# Fitting a nanobody to the bleomycin resistance protein of Yersinia

A glutamate sits on a helix of the Yersinia bleomycin resistance protein, its negative charge flanked by greasy side chains and a nearby strand. This is the site our nanobody faces. All structures and binding verdicts here come from calculation, not from experiments.

Target sequence: MENWATLAPEIVVRDIKKSIYFWCEIIGFSIRYDRPEQGFIYLVREGAQIMLEQYQGDDDHWLTAPFGKTLGNGVTFQIEVTEVAPILTRLQQVNCPVFQPCADVWYRANEIEIAQRQCLVQDADGYLLRLAQNIGKRAIID

Starting nanobody: EVQLVESGGGLVQAGGSLRLSCVASGITSSLDSMAWYRQPPGNERDWVATIYGSYIIYADSVKGRFTVSRDNAKNTLYLQMNSLEPEDTATYYCWDREREIWGQGTLVTVSS

The two are predicted to dock like this:
Amino acid sequence: MENWATLAPEIVVRDIKKSIYFWCEIIGFSIRYDRPEQGFIYLVREGAQIMLEQYQGDDDHWLTAPFGKTLGNGVTFQIEVTEVAPILTRLQQVNCPVFQPCADVWYRANEIEIAQRQCLVQDADGYLLRLAQNIGKRAIID
Amino acid sequence: EVQLVESGGGLVQAGGSLRLSCVASGITSSLDSMAWYRQPPGNERDWVATIYGSYIIYADSVKGRFTVSRDNAKNTLYLQMNSLEPEDTATYYCWDREREIWGQGTLVTVSS
């Protein structure tokens, strides 16, 4: 059995079957376990872990505001992936619009620069994913 | 060592029904991440349905007409196909998503 993450988000979703389609068929998560009678599923992908919870009414969830049209504002889930290309192909095949197109970005991390191929996409409820593929490192030479 | 063998294909008239079986050998756990695909003549494989644990997700083109079920004691995945249309004519494959293994396929022909 693989290790449990010490941090695993649990997000409330409007339609868990639509969310499973996005997170599993498109992004590539797999099931670890579920409780369909509670509208719940636990997903894993390359060590990334997330829980989906079906919305069942405001009184049935720990909501900081009424459940509404804007979900997850101000949060981005960075998901490190081995390759973004297969995911982008699946997104294109289902005409899923991206929030930000794929781009290669260098950014400073202490005495080196790290390159990531990244794209940003929203799930069915608007939760924002940053898919990141590590593509290189280089020393910073002054 | 994991093998998938589909069966139950054949010729059926439009409006009819068929049930396909996929027997999985070499699998000792439940069939939690299995899928059905189909390949129409001269076309690419199309997704039909996937099991994610207790959830089953269907393609829009088959929703309401096709039902996936499983019998873990027999290591068998089923596809019940009702209200068949000529556009459902294809070779149907089961797929083990975790192990990335395809079955050999079973041909379904729906005549008008």

Numbering runs sequentially along each chain, not by an antibody scheme. At the start, the nanobody's CDR2 loop supplies most of the contact, helped by CDR3 and framework Trp47. Each variant is compared with the baseline, the best design so far.

## 1. What do D32K and I57L do together?

Result: computed binding holds about level, and the baseline stays.

In CDR1, Asp32 only grazes target Ile31, whereas Lys32 hydrogen-bonds to the backbone of target Arg32. In CDR2, Leu57 keeps Ile57's contact with target Lys17 and Tyr21 but loses Ile20. Gains and losses seem to cancel.

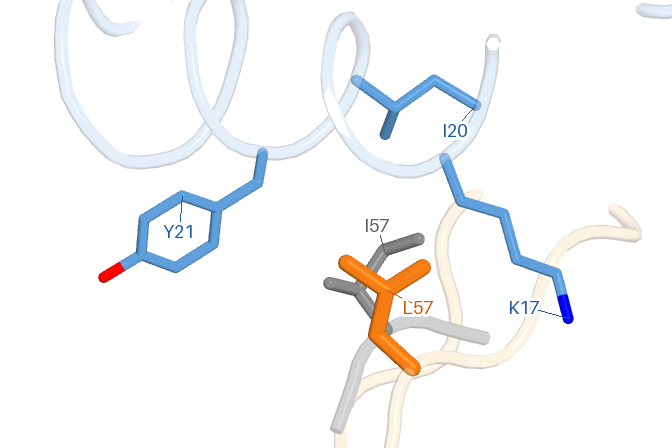
I57L beside target Lys17, Ile20 and Tyr21, with the old side chain gray, the new one orange and target residues blue. Only one of the repeated predictions is pictured each time, with dashes for its possible hydrogen bonds; the text follows the consensus of the predictions, so the two can differ.

## 2. How do Y55Q and I57N fare?

Result: computed binding goes down sharply, with no reliable pose.

In the baseline, the nanobody's Tyr55 lies against target Ile16, Lys17, Ile20, Asp34, Pro36 and Ile41, and hydrogen-bonds to the Phe40 backbone. Ile57 covers the adjoining helix. Smaller polar amides probably cover this largely greasy surface poorly.

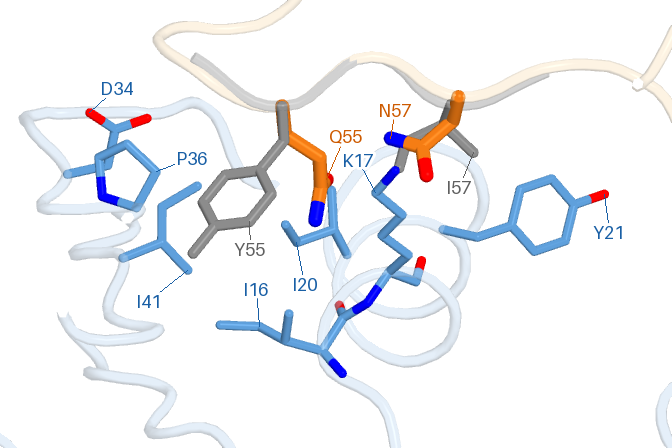
Y55Q and I57N laid onto the earlier pose, near target Ile16, Ile20, Tyr21 and Ile41.

## 3. What about S54R with R97Q?

Result: the variant badly underperforms in silico and finds no dependable placement.

Ser54 in CDR2 hydrogen-bonds to target Asp34 and touches Pro36. Arg97 in CDR3 bonds to target Ser30 and the backbone of Cys24 and Phe29. Arginine may be too bulky at 54, or glutamine too short at 97; the pair cannot tell us which.

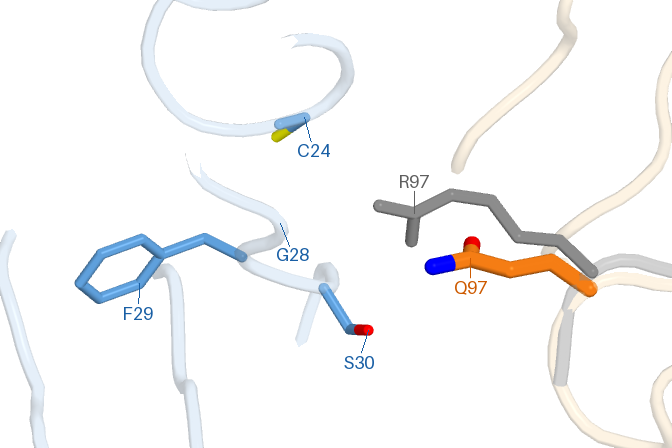
R97Q laid onto the earlier pose, near target Cys24, Gly28, Phe29 and Ser30.

## 4. What happens with G53D and I57E?

Result: computed binding goes down steeply, and the pose becomes uncertain.

The nanobody's Gly53 skims target Ile31 and Asp34, so aspartate there could meet a like charge. Glutamate at 57 replaces a hydrophobic contact with the helix. Either could be costly.

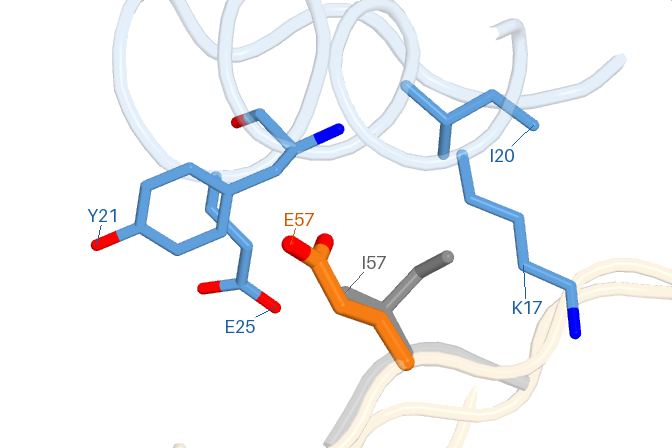
I57E laid onto the earlier pose, near target Lys17, Ile20, Tyr21 and Glu25.

## 5. What does Y55E do alone?

Result: this variant underperforms in silico by a wide margin, with no trustworthy pose.

This single change shows that the nanobody's position 55 matters. Glutamate likely cannot replace the ring's broad contact with target Ile16, Ile20 and Ile41, and it would bring negative charge near Asp34.

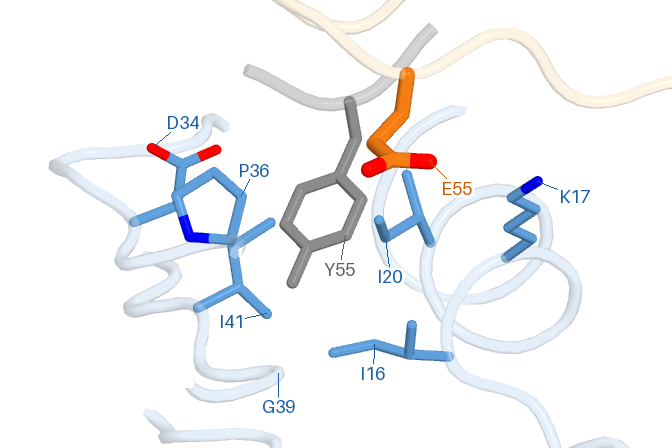
Y55E with target Ile16, Ile20, Asp34, Pro36 and Ile41.

## 6. How does Y52L compare?

Result: computed binding goes up, and Y52L joins the baseline.

Tyr52 in CDR2 touches target Ile20 and Cys24 and hydrogen-bonds to Glu25. Leu52 gives up that bonding and nestles against Cys24 and Ile31. Meanwhile, the nanobody's Arg97 loses its bond to target Ser30 and forms a salt bridge with Glu25. A smaller nonpolar side chain may let the surfaces settle together better.

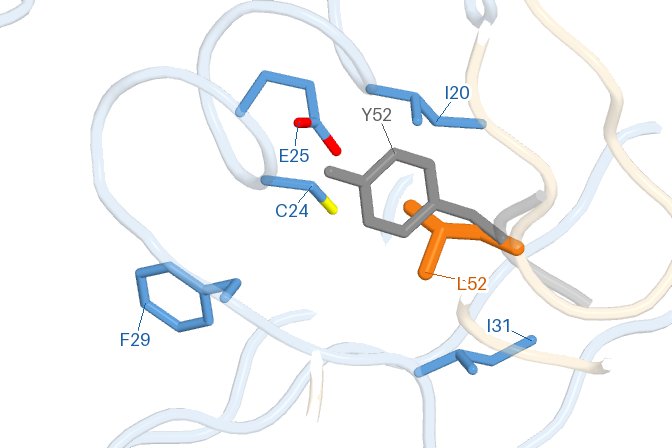
Y52L with target Ile20, Cys24, Glu25 and Ile31.

## 7. Where do L52H and S54L lead?

Result: the pair falls far behind the baseline in silico, without a reliable pose.

Histidine puts a polar ring where Leu52 meets target Cys24 and Ile31. Leucine at 54 removes the hydroxyl available to target Asp34. Both are plausible liabilities, but their effects are not separated.

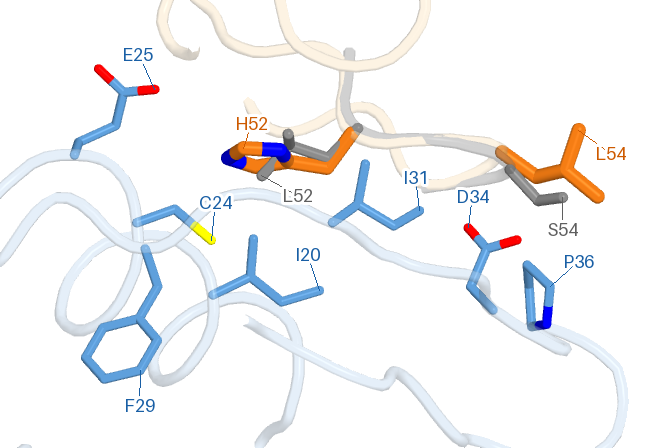
L52H and S54L with target Cys24, Ile31, Asp34 and Pro36.

## 8. Does I56M make a difference?

Result: computed binding is essentially unchanged, so Ile56 stays.

Either side chain at this CDR2 position merely brushes target Lys17, suggesting a peripheral role. The nanobody's Ser33 and Glu98 gain hydrogen bonds to target Ser30, with no clear benefit.

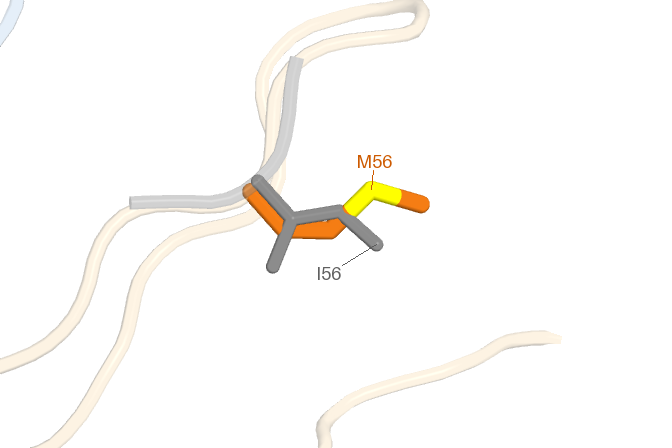
I56M, with no target residue near enough to draw.

## 9. What comes of L52I and R97H?

Result: the variant outperforms the baseline in silico, and both changes carry forward.

Ile52 keeps leucine's contacts and adds target Ile20, Ser30 and Ile41. His97 trades arginine's salt bridge and backbone bonds for a hydrogen bond and close contact with target Glu25. The nanobody's framework Tyr37 now also bonds to Glu25, and its Ser33 to the target's Ile31 backbone. The fit looks snugger, though neither change can take sole credit.

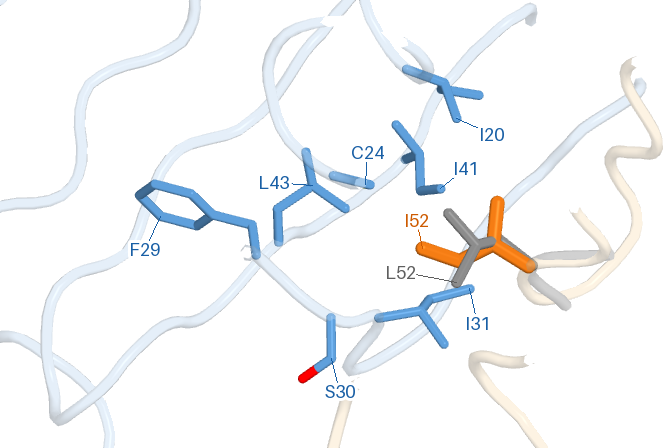
L52I with target Ile20, Cys24, Ser30, Ile31 and Ile41.

## 10. How about G53N with S54E?

Result: computed binding goes down a long way.

Asn53 gains contact with target Ile31 and a hydrogen bond to Asp34. But Glu54 loses serine's bonds to Asp34 and sets a negative charge beside it, while the nanobody's Ser33 loses its backbone bond to target Ile31. Charge repulsion is a plausible cause.

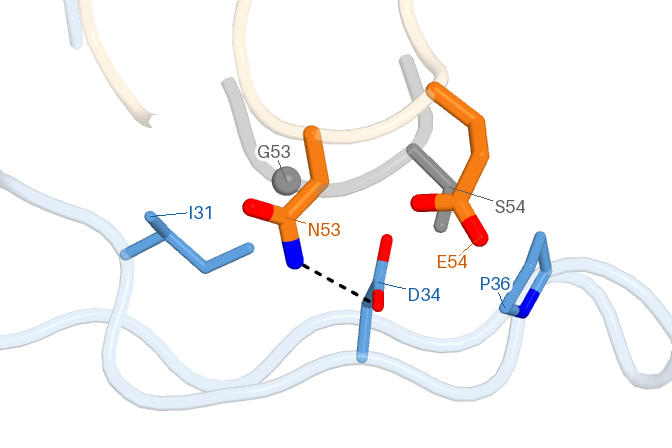
G53N and S54E with target Ile31, Asp34 and Pro36.

## 11. What is the effect of I52A and E100R?

Result: computed binding goes up, making this the new baseline.

Ala52 only grazes the patch that isoleucine covered. In CDR3, Glu100 has no steady contact, whereas Arg100 hydrogen-bonds to the backbone of target Gly28 and lies against Arg45 despite their like charges. That new contact may outweigh the lost packing, or alanine's small size may itself help.

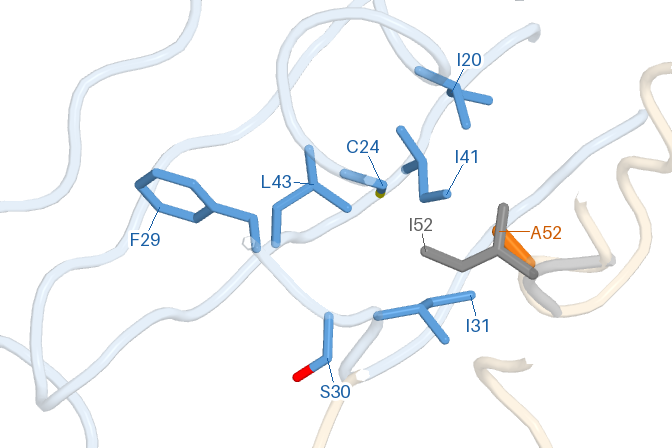
I52A with target Ile20, Cys24, Ile31 and Ile41.

## 12. What does S33K bring?

Result: it underperforms in silico, and Ser33 stays.

Ser33 in CDR1 touches target Ser30 and Ile31 and hydrogen-bonds to the Ile31 backbone. Lys33 keeps only the side contact with Ile31. A short hydroxyl side chain seems better suited to reaching this strand's backbone.

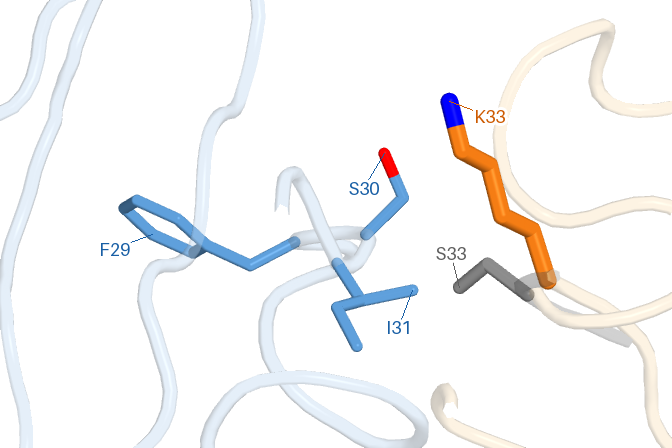
S33K with target Phe29, Ser30 and Ile31.

## 13. How do S54L and I57N combine?

Result: computed binding goes down heavily, and no convincing pose emerges.

The nanobody gives up Ser54's hydroxyl beside target Asp34 and Ile57's hydrophobic contact with Lys17 and Ile20. Both changes appear in earlier pairs that fare poorly, but neither is tested alone.

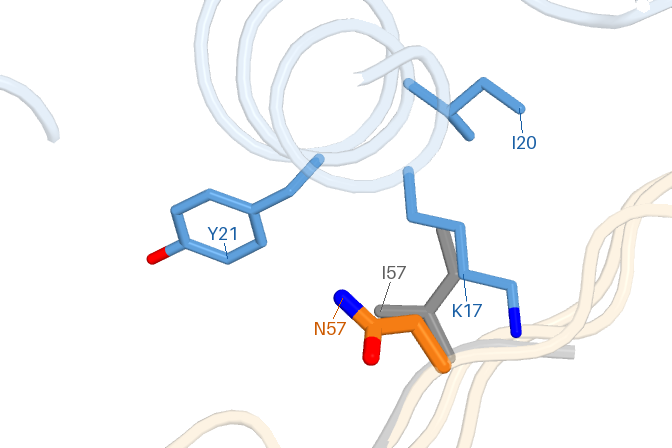
I57N laid onto the earlier pose, near target Lys17, Ile20 and Tyr21.

## 14. What follows from T50Y?

Result: the variant greatly underperforms in silico, leaving the pose unresolved.

Thr50 in CDR2 sits against target Glu25 and hydrogen-bonds to it. Tyrosine also has a hydroxyl, but carries it on a long, rigid ring that probably does not fit here.

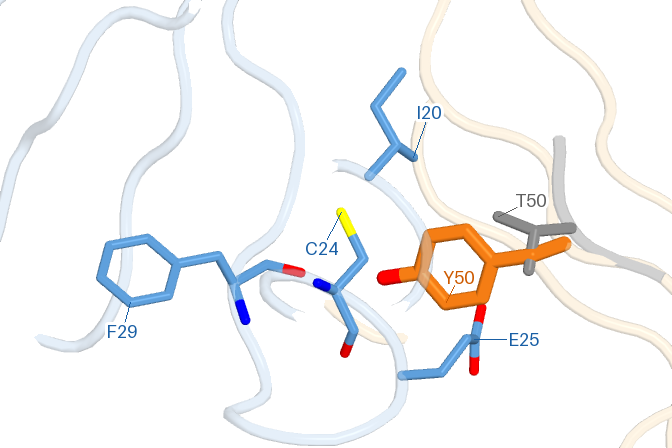
T50Y laid onto the earlier pose, near target Ile20, Cys24, Glu25 and Phe29.

## 15. What do Y55K and R100L do?

Result: computed binding goes down, and the baseline stands.

The nanobody adopts a different pose. Lys55 leaves tyrosine's hydrophobic patch and just skims target Gln93 and Asn95. Leu100 meets target Lys17 instead of Gly28 and Arg45. Losing the ring may unseat the loop, though both changes could contribute.

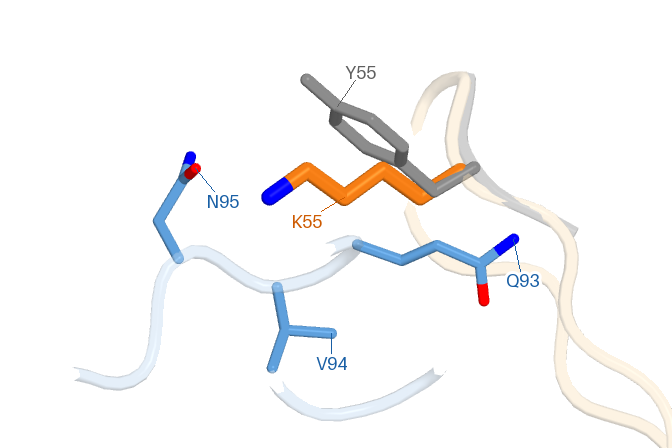
Y55K near target Gln93, Val94 and Asn95, with the old binder laid onto the new pose.

## What does this target want?

The best design is variant 11, which carries Y52A, R97H and E100R relative to the start. Its predicted binding is far better, and its interface is modelled with confidence.

Final nanobody: EVQLVESGGGLVQAGGSLRLSCVASGITSSLDSMAWYRQPPGNERDWVATIAGSYIIYADSVKGRFTVSRDNAKNTLYLQMNSLEPEDTATYYCWDHERRIWGQGTLVTVSS

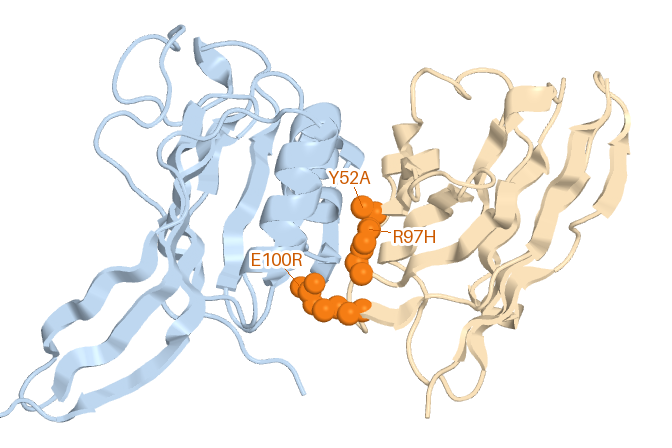
The final complex, with the target pale blue, the nanobody pale orange and side chains that differ from the start as orange spheres.

The predictions favor hydrophobic cover for the target's Ile16, Ile20 and Ile41 region, supplied by the ring of nanobody Tyr55 with Ile57 alongside. They favor hydrogen-bonding partners around target Glu25, here Tyr37, Thr50 and His97, with Trp47 resting against it. The nanobody's small Ser33 and Ser54 suit target Ile31's backbone and Asp34, respectively.

Position 52 does well with nonpolar side chains smaller than tyrosine, and Arg100 extends the interface to target Gly28, although Ala52, His97 and Arg100 each arrive in paired changes. The predictions discourage bulk at nanobody positions 33 and 50 and, less directly, polar replacements at 55 and 57, larger residues at 54 and negative charge near target Asp34.